# Fitting a nanobody to a protein adenylyltransferase

How does a binder grip a surface where greasy and charged side chains lie side by side? This site on a protein adenylyltransferase combines loops bearing tryptophan and isoleucine with helices that mix leucine, arginine, lysine and acidic residues.

Target sequence: MKKQQIKTGWPKGNIVITKEEILKTLAKDKPELQKQFKVSKIALFGSYARGDQQAGSDVDILVEVDPSIGLDFVTLAERIERLLGVSVDLVSSRAVKPRAMKFIQPELIYV

Starting nanobody (VHH): QVQLQESGGGLVQAGGSLRLSCAASGITIRKYVVAWYRQTPGKQRERIAIITLNGLPLYVDSVKGRFTISRDDAKNTMYLQMNSLIPEDTAVYYCNLDLVEPGISLEFWGRGTQVTVSS

Computed backbone of the complex, before any changes:
Amino acid sequence: MKKQQIKTGWPKGNIVITKEEILKTLAKDKPELQKQFKVSKIALFGSYARGDQQAGSDVDILVEVDPSIGLDFVTLAERIERLLGVSVDLVSSRAVKPRAMKFIQPELIYV
Amino acid sequence: QVQLQESGGGLVQAGGSLRLSCAASGITIRKYVVAWYRQTPGKQRERIAIITLNGLPLYVDSVKGRFTISRDDAKNTMYLQMNSLIPEDTAVYYCNLDLVEPGISLEFWGRGTQVTVSS
């Protein structure tokens, strides 16, 4: 009952998940994420979307979220990590510059 | 008071099997991510199996196909079935509960149980 938790942090890298498992999980939980975090769109991109991920690769997720999300953006990222069991790189579409979006757009997989 | 108690460890010959149990008291495991970790002397604790929030069991490559994580929420207990054990599986095994919600982040650990696999 101590206030301090056991400190082991969320480990990176070693748990294996497939592209299909990622997409199925995100699609299933999208309604709850929309309700709790005001997420309107969720997409997979990066190495997992292309199918060329390596062991330890972060899962790249693009979201459209209400600008009022604020610090709950960090909580959203942590929640998605617990849904997928692997480290996530969460990016808001608003934060992606138009030039960078041209490179990401072809590989986006919306759920 | 929250307590996680592992059991089922011990000495086993290579090729053998063990089933680890982790019983929780003082909390209900239903909303938590559950996981098993292991640690050998001098190394960092390694997460080897997890059941995600949606009930998806996932593993590291070194145990995939040999180990099975499960949970029984009615008994407030999680399990690790370990088959085809090899000496490299020798370690202290820990169960772990993890919960993240808006405004809440909680993590609990068991005390560990030794598994020793002889050649």
């Amino acid at each position: 009952m101590k206030k301090q938790q056991i400190k082991t942090g969320w480990p990176k890298g070693n748990i294996v998940i497939t592209k299909e498992e990622i997409l199925k999980t995100l699609a299933k939980d999208k309604p709850e994420l929309q309700k709790q975090f005001k997420v309107s769109k969720i997409a997979l991109f990066g190495s997992y979307a292309r199918g060329d991920q390596q062991a330890g690769s972060d899962v790249d997720i693009l979201v459209e979220v209400d600008p009022s999300i604020g610090l709950d953006f960090v909580t959203l990222a942590e929640r998605i990590e617990r849904l997928l069991g692997v480290s996530v790189d969460l990016v808001s579409s608003r934060a992606v510059k138009p030039r960078a979006m041209k490179f990401i757009q072809p590989e986006l997989i919306y759920v | 008071q929250v307590q996680l108690q592992e059991s089922g460890g011990g000495l086993v010959q290579a090729g053998g099997s063990l089933r680890l149990s982790c019983a929780a008291s003082g909390i209900t495991i239903r909303k938590y991510v559950v996981a098993w970790y292991r640690q050998t002397p001098g190394k960092q604790r390694e997460r080897i199996a997890i059941i995600t929030l949606n009930g998806l069991p996932l593993y590291v490559d070194s145990v995939k196909g040999r180990f099975t994580i499960s949970r029984d929420d009615a008994k407030n207990t999680m399990y690790l079935q370990m088959n085809s054990l090899i000496p490299e599986d020798t370690a202290v095994y820990y169960c772990n509960l993890d919960l993240v919600e808006p405004g809440i982040s909680l993590e609990f650990w068991g005390r560990g149980t030794q598994v020793t696999v002889s050649s």

Every structure here is computed, and every binding outcome is inferred from those models rather than measured. Numbering is sequential along each chain, with no antibody scheme applied. Each round edits the incumbent, the best nanobody so far.

## CDR3 and CDR2 along the target's helices

Leu106 in CDR3 only grazes the target's Gln5. If Leu106→Glu went into the binder, would the complex be more or less stable?

More stable, by prediction, and the edit is carried forward. Glu106 has no lasting target contact, while the binder's Pro102 gains packing against target Thr75. The loop may settle differently, but the contacts offer no direct explanation.

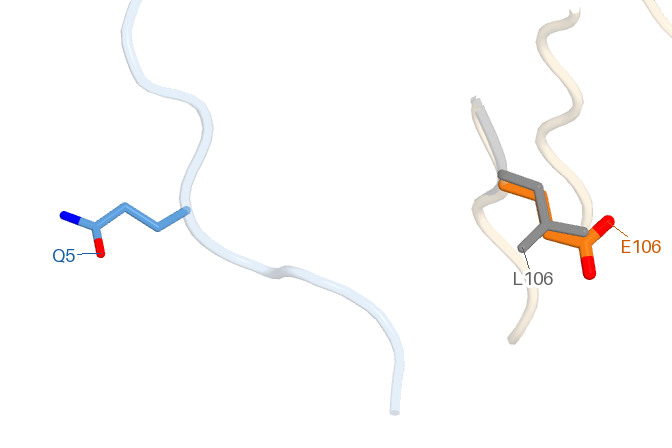
Leu106→Glu near target Gln5, with the old side chain gray, the new one orange and target residues blue. Here and below, any dashes link polar atoms that lie close in one sampled model; the text counts only contacts that most of the models share.

Ile50 in CDR2 rests against the target's Trp10 and Ile15. Would Ile50→Gln be worth keeping?

No, predicted binding declines sharply. Gln50 trades that packing for a hydrogen bond to the backbone of target Arg82, and the binder's Thr52 and Leu53 lose their hydrogen bonds to the target's backbone. A polar amide seems a poor substitute for nonpolar packing.

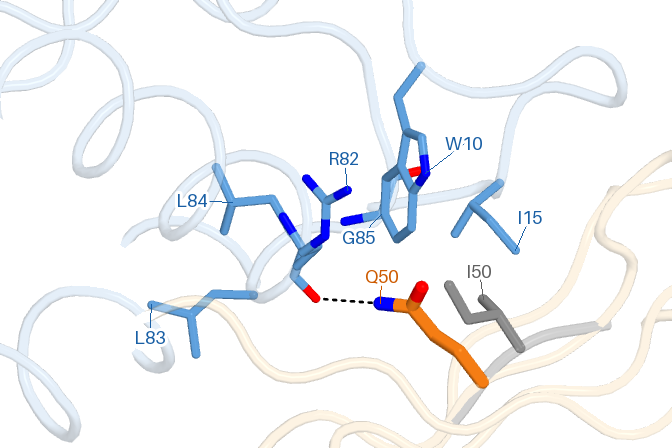
Ile50→Gln with target Trp10, Ile15 and Arg82 through Gly85.

The incumbent's Asn54 lies against target Leu83. Would you expect Asn54→Phe to loosen the binder's hold?

Yes, the modelled hold loosens greatly. The variant cannot be placed reliably, so there are no new contacts to read. A rigid aromatic ring may be too bulky here.

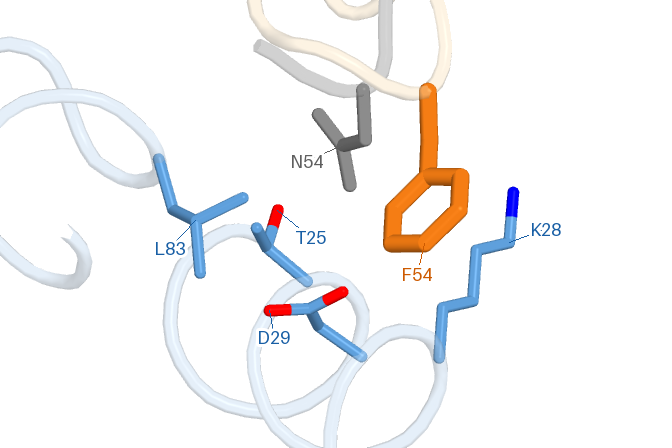
Asn54→Phe with target Thr25, Lys28, Asp29 and Leu83.

Glu101 in CDR3 just brushes target Thr75. How is binding affected by Glu101→Thr?

Negatively, and strongly so in the prediction. Thr101 skims target Gln36, Thr75 and Arg79. Elsewhere in the binder, Thr52 and Leu53 lose their hydrogen bonds and Val100 leaves target Glu78. The glutamate may help through loop shape or long-range attraction to the target's arginines, though its own contacts reveal little.

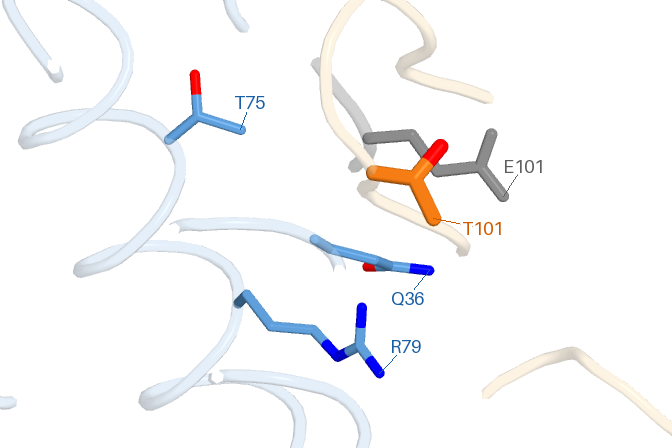
Glu101→Thr with target Gln36, Thr75 and Arg79.

## The CDR2 loop

Back at the binder's Asn54, which touches target Leu83, is the Asn54→Leu variant a weaker or stronger partner?

Much stronger, it appears from the model, and Leu54 joins Glu106 in the incumbent. Leucine keeps the contact with target Leu83 and also packs against Lys28 and Asp29, although the binder's Thr52 gives up its hydrogen bond. Leucine probably bridges the carbon-rich parts of these target residues with a shape that fits where phenylalanine's does not.

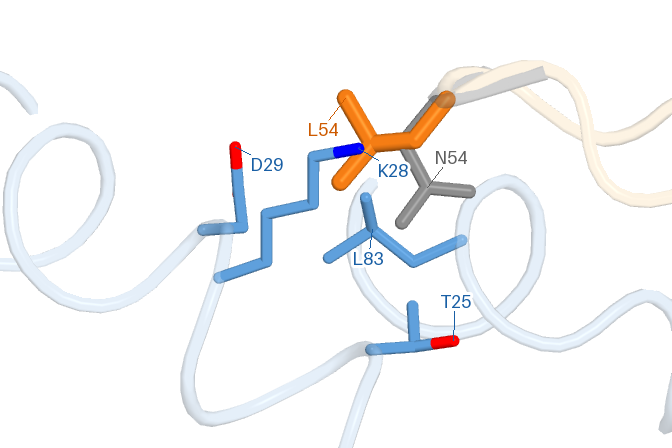
Asn54→Leu with target Thr25, Lys28, Asp29 and Leu83.

The binder's Thr52 also leans on target Leu83. Is Thr52→Phe harmful or helpful?

Very harmful to predicted binding, apparently. No dependable arrangement of the complex emerges. Threonine sits close to the end of the target helix, where there may be no room for a ring.

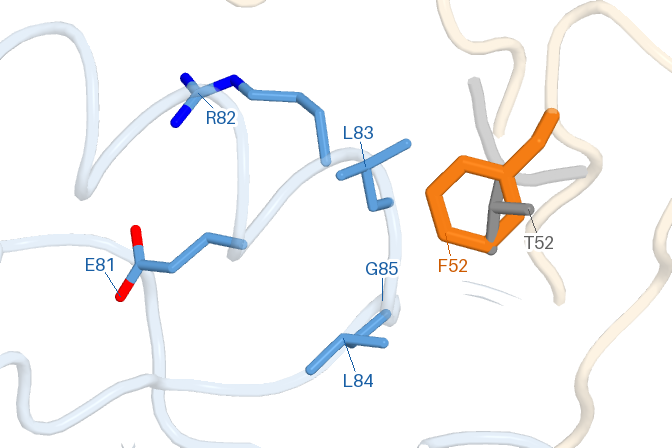
Thr52→Phe laid onto the earlier design's pose, with target Glu81 through Gly85.

If Thr52→Asp instead replaced that threonine beside target Leu83, would the complex be more or less stable?

Far less stable, the prediction says, and again the binder's placement is uncertain. Aspartate is small, so bulk alone cannot explain both results. The position may need a side chain that is both compact and uncharged.

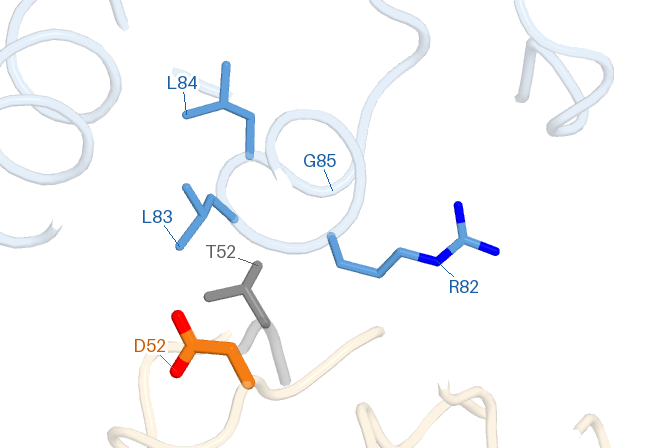
Thr52→Asp laid onto the earlier design's pose, with target Arg82 through Gly85.

The binder's Leu54 spans target Lys28, Asp29 and Leu83. If Leu54→Tyr were adopted, would it be worth keeping?

No, computed binding declines steeply, and the model settles on no clear binding geometry. This echoes phenylalanine and suggests that a large flat ring fits poorly, with or without a hydroxyl.

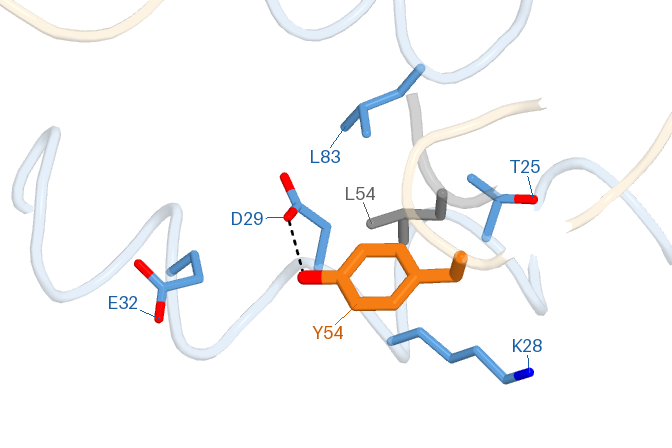
Leu54→Tyr with target Thr25, Lys28, Asp29, Glu32 and Leu83.

The binder's Leu58 nestles against target Ile15 and Ile17. Would you expect Leu58→Ile to loosen the hold?

Yes, it is predicted to loosen a great deal, leaving no trustworthy pose. The two side chains are isomers, so shape is the likely issue: isoleucine branches nearer the backbone and may not reach the same surface.

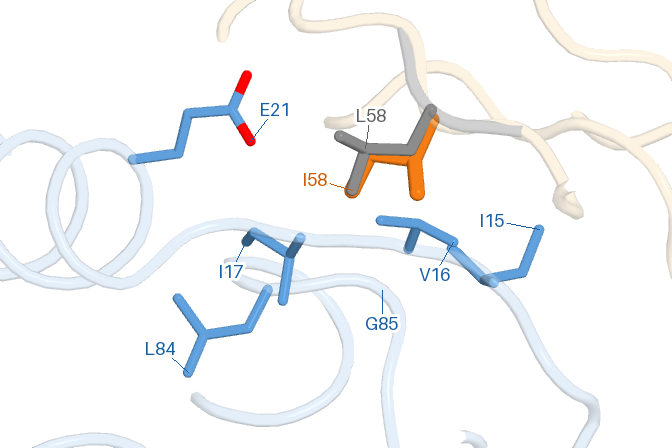
Leu58→Ile laid onto the earlier design's pose, with target residues including Ile15, Val16 and Ile17.

## Around the target's Arg82 and Leu83

Val33 in CDR1 sits against target Arg82. How is binding affected by Val33→Thr?

Negatively, by a wide predicted margin. Thr33 still touches the arginine, so the contacts do not explain the drop. One possibility is that swapping a methyl for a hydroxyl buries a polar group without a partner.

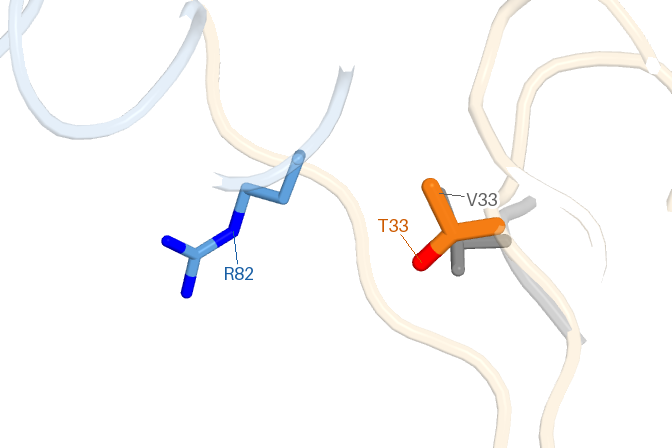
Val33→Thr with target Arg82.

The binder's Leu53 packs against target Arg79, Arg82 and Leu83, and its backbone hydrogen-bonds to that of Arg82. Is the Leu53→Met variant a weaker or stronger partner?

Weaker, it appears from the prediction. Met53 preserves all those contacts, though the binder's Pro102 parts from target Thr75. Flexible methionine may fill the same space less snugly.

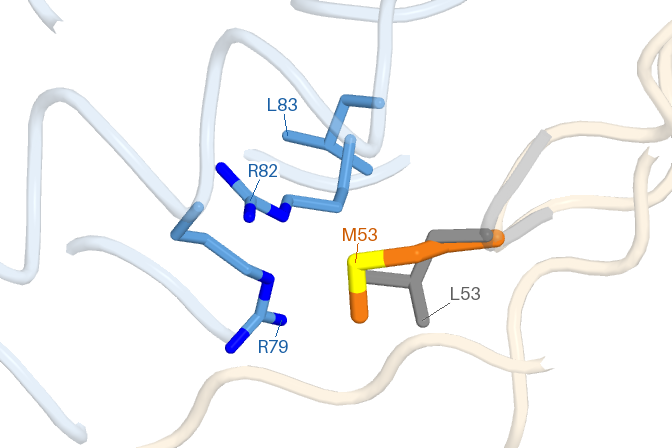
Leu53→Met with target Arg79, Arg82 and Leu83.

Given that the binder's Leu54 meets target Lys28, Asp29 and Leu83, is Leu54→His harmful or helpful?

Decidedly harmful, going by the model. His54 still touches target Lys28 and Asp29 and hydrogen-bonds to the latter, but it loses Leu83. The backbone bond from the binder's Leu53 also disappears. The new polar contact apparently cannot replace leucine's aliphatic fit.

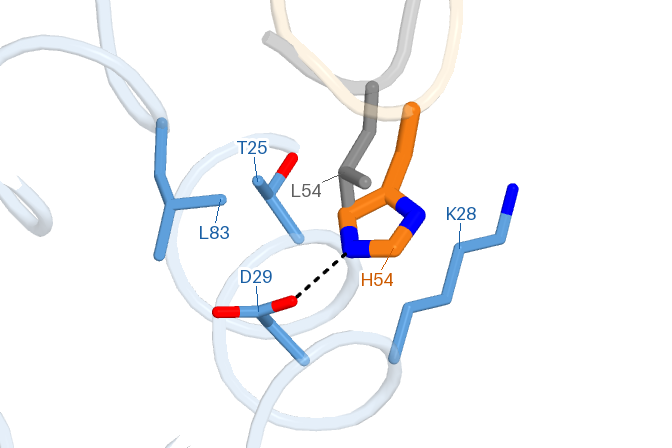
Leu54→His with target Thr25, Lys28, Asp29 and Leu83.

If Leu53→Ser replaced the binder leucine lying across target Arg79, Arg82 and Leu83, would the complex be more or less stable?

Much less stable, as computed. Ser53 makes only glancing contact with target Asp29, and the binder shifts, gaining some contacts elsewhere while its Val33 leaves target Arg82 and its Ile50 leaves target Ile15. Leucine's nonpolar bulk probably helps fix the binder's orientation.

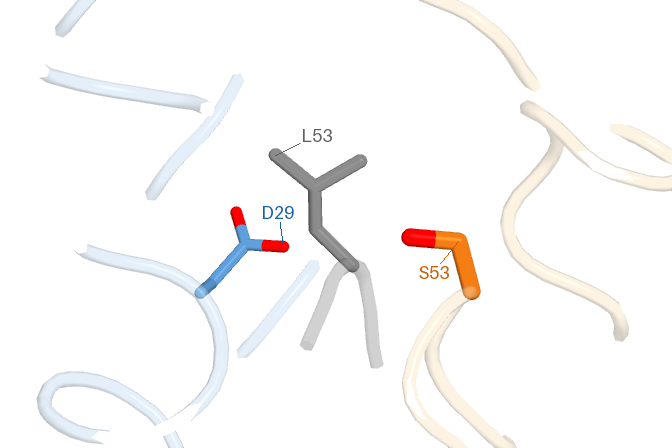
Leu53→Ser near target Asp29, with the old binder laid onto the new pose.

## Beside the target's Ile15 to Glu21

The binder's Leu56 rests on target Glu21. Would Leu56→Ile be worth adopting?

No, expected binding falls a long way, and the complex is too uncertain to show contacts. As at binder position 58, branching next to the backbone may disturb packing or the shape of CDR2.

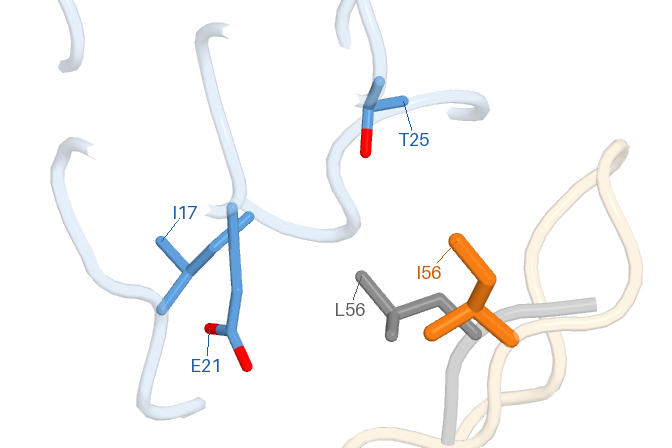
Leu56→Ile with target Ile17, Glu21 and Thr25.

The binder's Tyr59 forms a backbone-to-backbone hydrogen bond with target Val16. Would you expect Tyr59→Trp to loosen the hold?

Yes, the predicted hold loosens. Trp59 keeps the bond, which needs no particular side chain, and the unchanged contacts leave the decline unexplained.

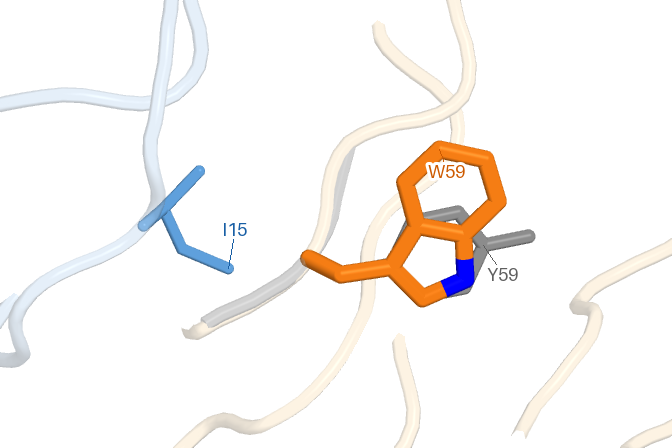
Tyr59→Trp with target Ile15.

## The target's Arg82 helix and Trp10 loop

The binder's Leu53 covers target Arg79, Arg82 and Leu83 and shares a backbone bond with Arg82. How is binding affected by Leu53→Gly?

Very negatively, in the prediction, with no reliable docking. Glycine removes the side chain and frees the backbone. Together with methionine and serine, it suggests that this position needs a sizeable nonpolar group.

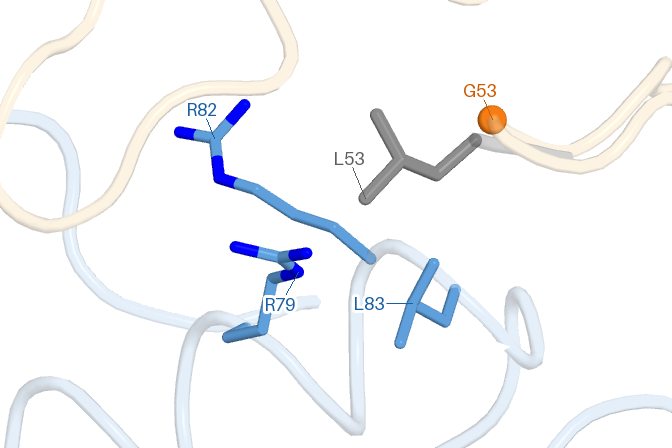
Leu53→Gly with target Arg79, Arg82 and Leu83.

The binder's Ile50 still touches target Trp10 and Ile15. With Leu54 now in the incumbent, is the Ile50→Gln variant a weaker or stronger partner?

Far weaker, the model indicates. This time Gln50 lies against target Gly85 and hydrogen-bonds to its backbone. Glutamine finds a different partner in each background but abandons the same nonpolar patch, which is the likely cost.

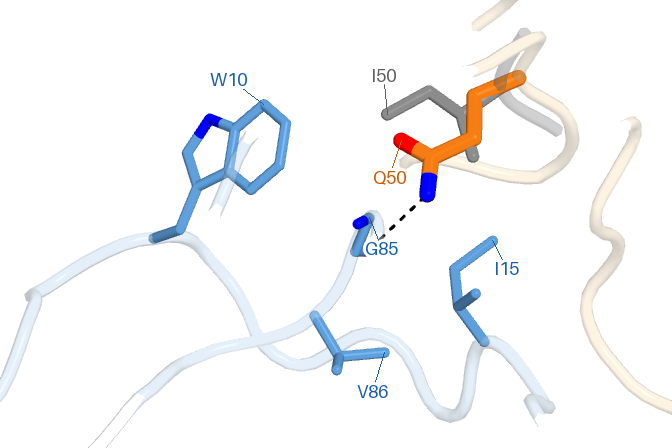
Ile50→Gln with target Trp10, Ile15, Gly85 and Val86.

Asp98 in CDR3 forms a salt bridge with target Arg82. Is Asp98→Thr harmful or helpful?

Severely harmful to computed binding, apparently. Thr98 touches and hydrogen-bonds to the arginine but cannot balance its charge. The binder's Leu53 and Val100 lose their packing against it, and the binder's Arg47 now brings another positive charge close. A neutral hydrogen bond seems unable to stand in for the ion pair.

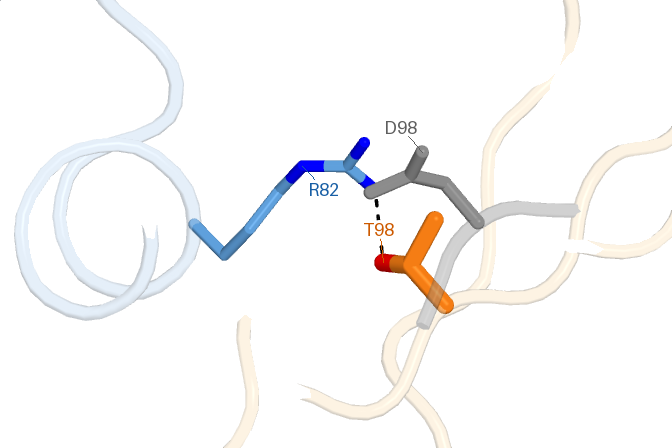
Asp98→Thr with target Arg82.

## The whole interface

The best design overall is Asn54→Leu/Leu106→Glu. It is predicted to bind far better than the starting nanobody, and its interface is modelled with confidence.

Its sequence: QVQLQESGGGLVQAGGSLRLSCAASGITIRKYVVAWYRQTPGKQRERIAIITLLGLPLYVDSVKGRFTISRDDAKNTMYLQMNSLIPEDTAVYYCNLDLVEPGISEEFWGRGTQVTVSS

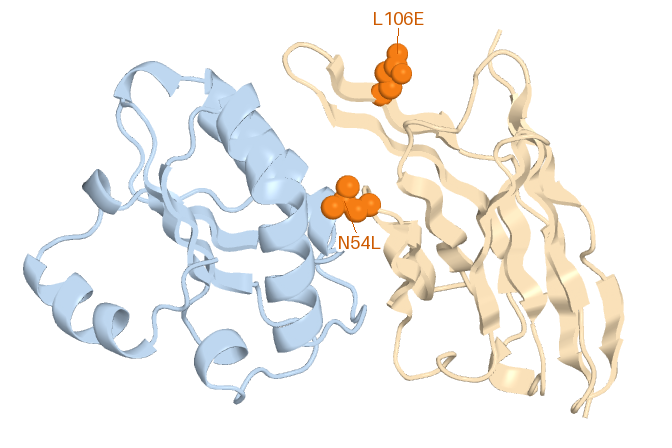
The final complex, with the target pale blue, the binder pale orange and the side chains from Asn54→Leu/Leu106→Glu as orange spheres.

So what does this target want from a binder?

The predictions favor closely fitted aliphatic side chains in CDR2. On the helical side, that means Leu53 against target Arg79, Arg82 and Leu83, Leu54 reaching from target Leu83 to Lys28 and Asp29, and a compact, neutral Thr52 alongside. Further across, it means Ile50 on target Trp10 and Ile15, Leu58 on target Ile15 and Ile17, and Leu56 on target Glu21.

They also favor surrounding the target's Arg82, with the binder's Asp98 pairing its charge and Val33 and Val100 packing against it. Glutamate is preferred over the alternatives tried at binder positions 101 and 106, despite little direct contact. The binder's Tyr59 supplies a backbone bond, while its Arg47, Val60 and Pro102 add contacts that, like Val100's, remain untested by edits.

The predictions disfavor rings at binder position 54, bulk or negative charge at 52, small residues at 53, polar replacements at 33 and 50, and loss of the charge at 98. Even leucine to isoleucine at 56 or 58 is predicted to be costly, so shape appears to matter here as much as hydrophobicity.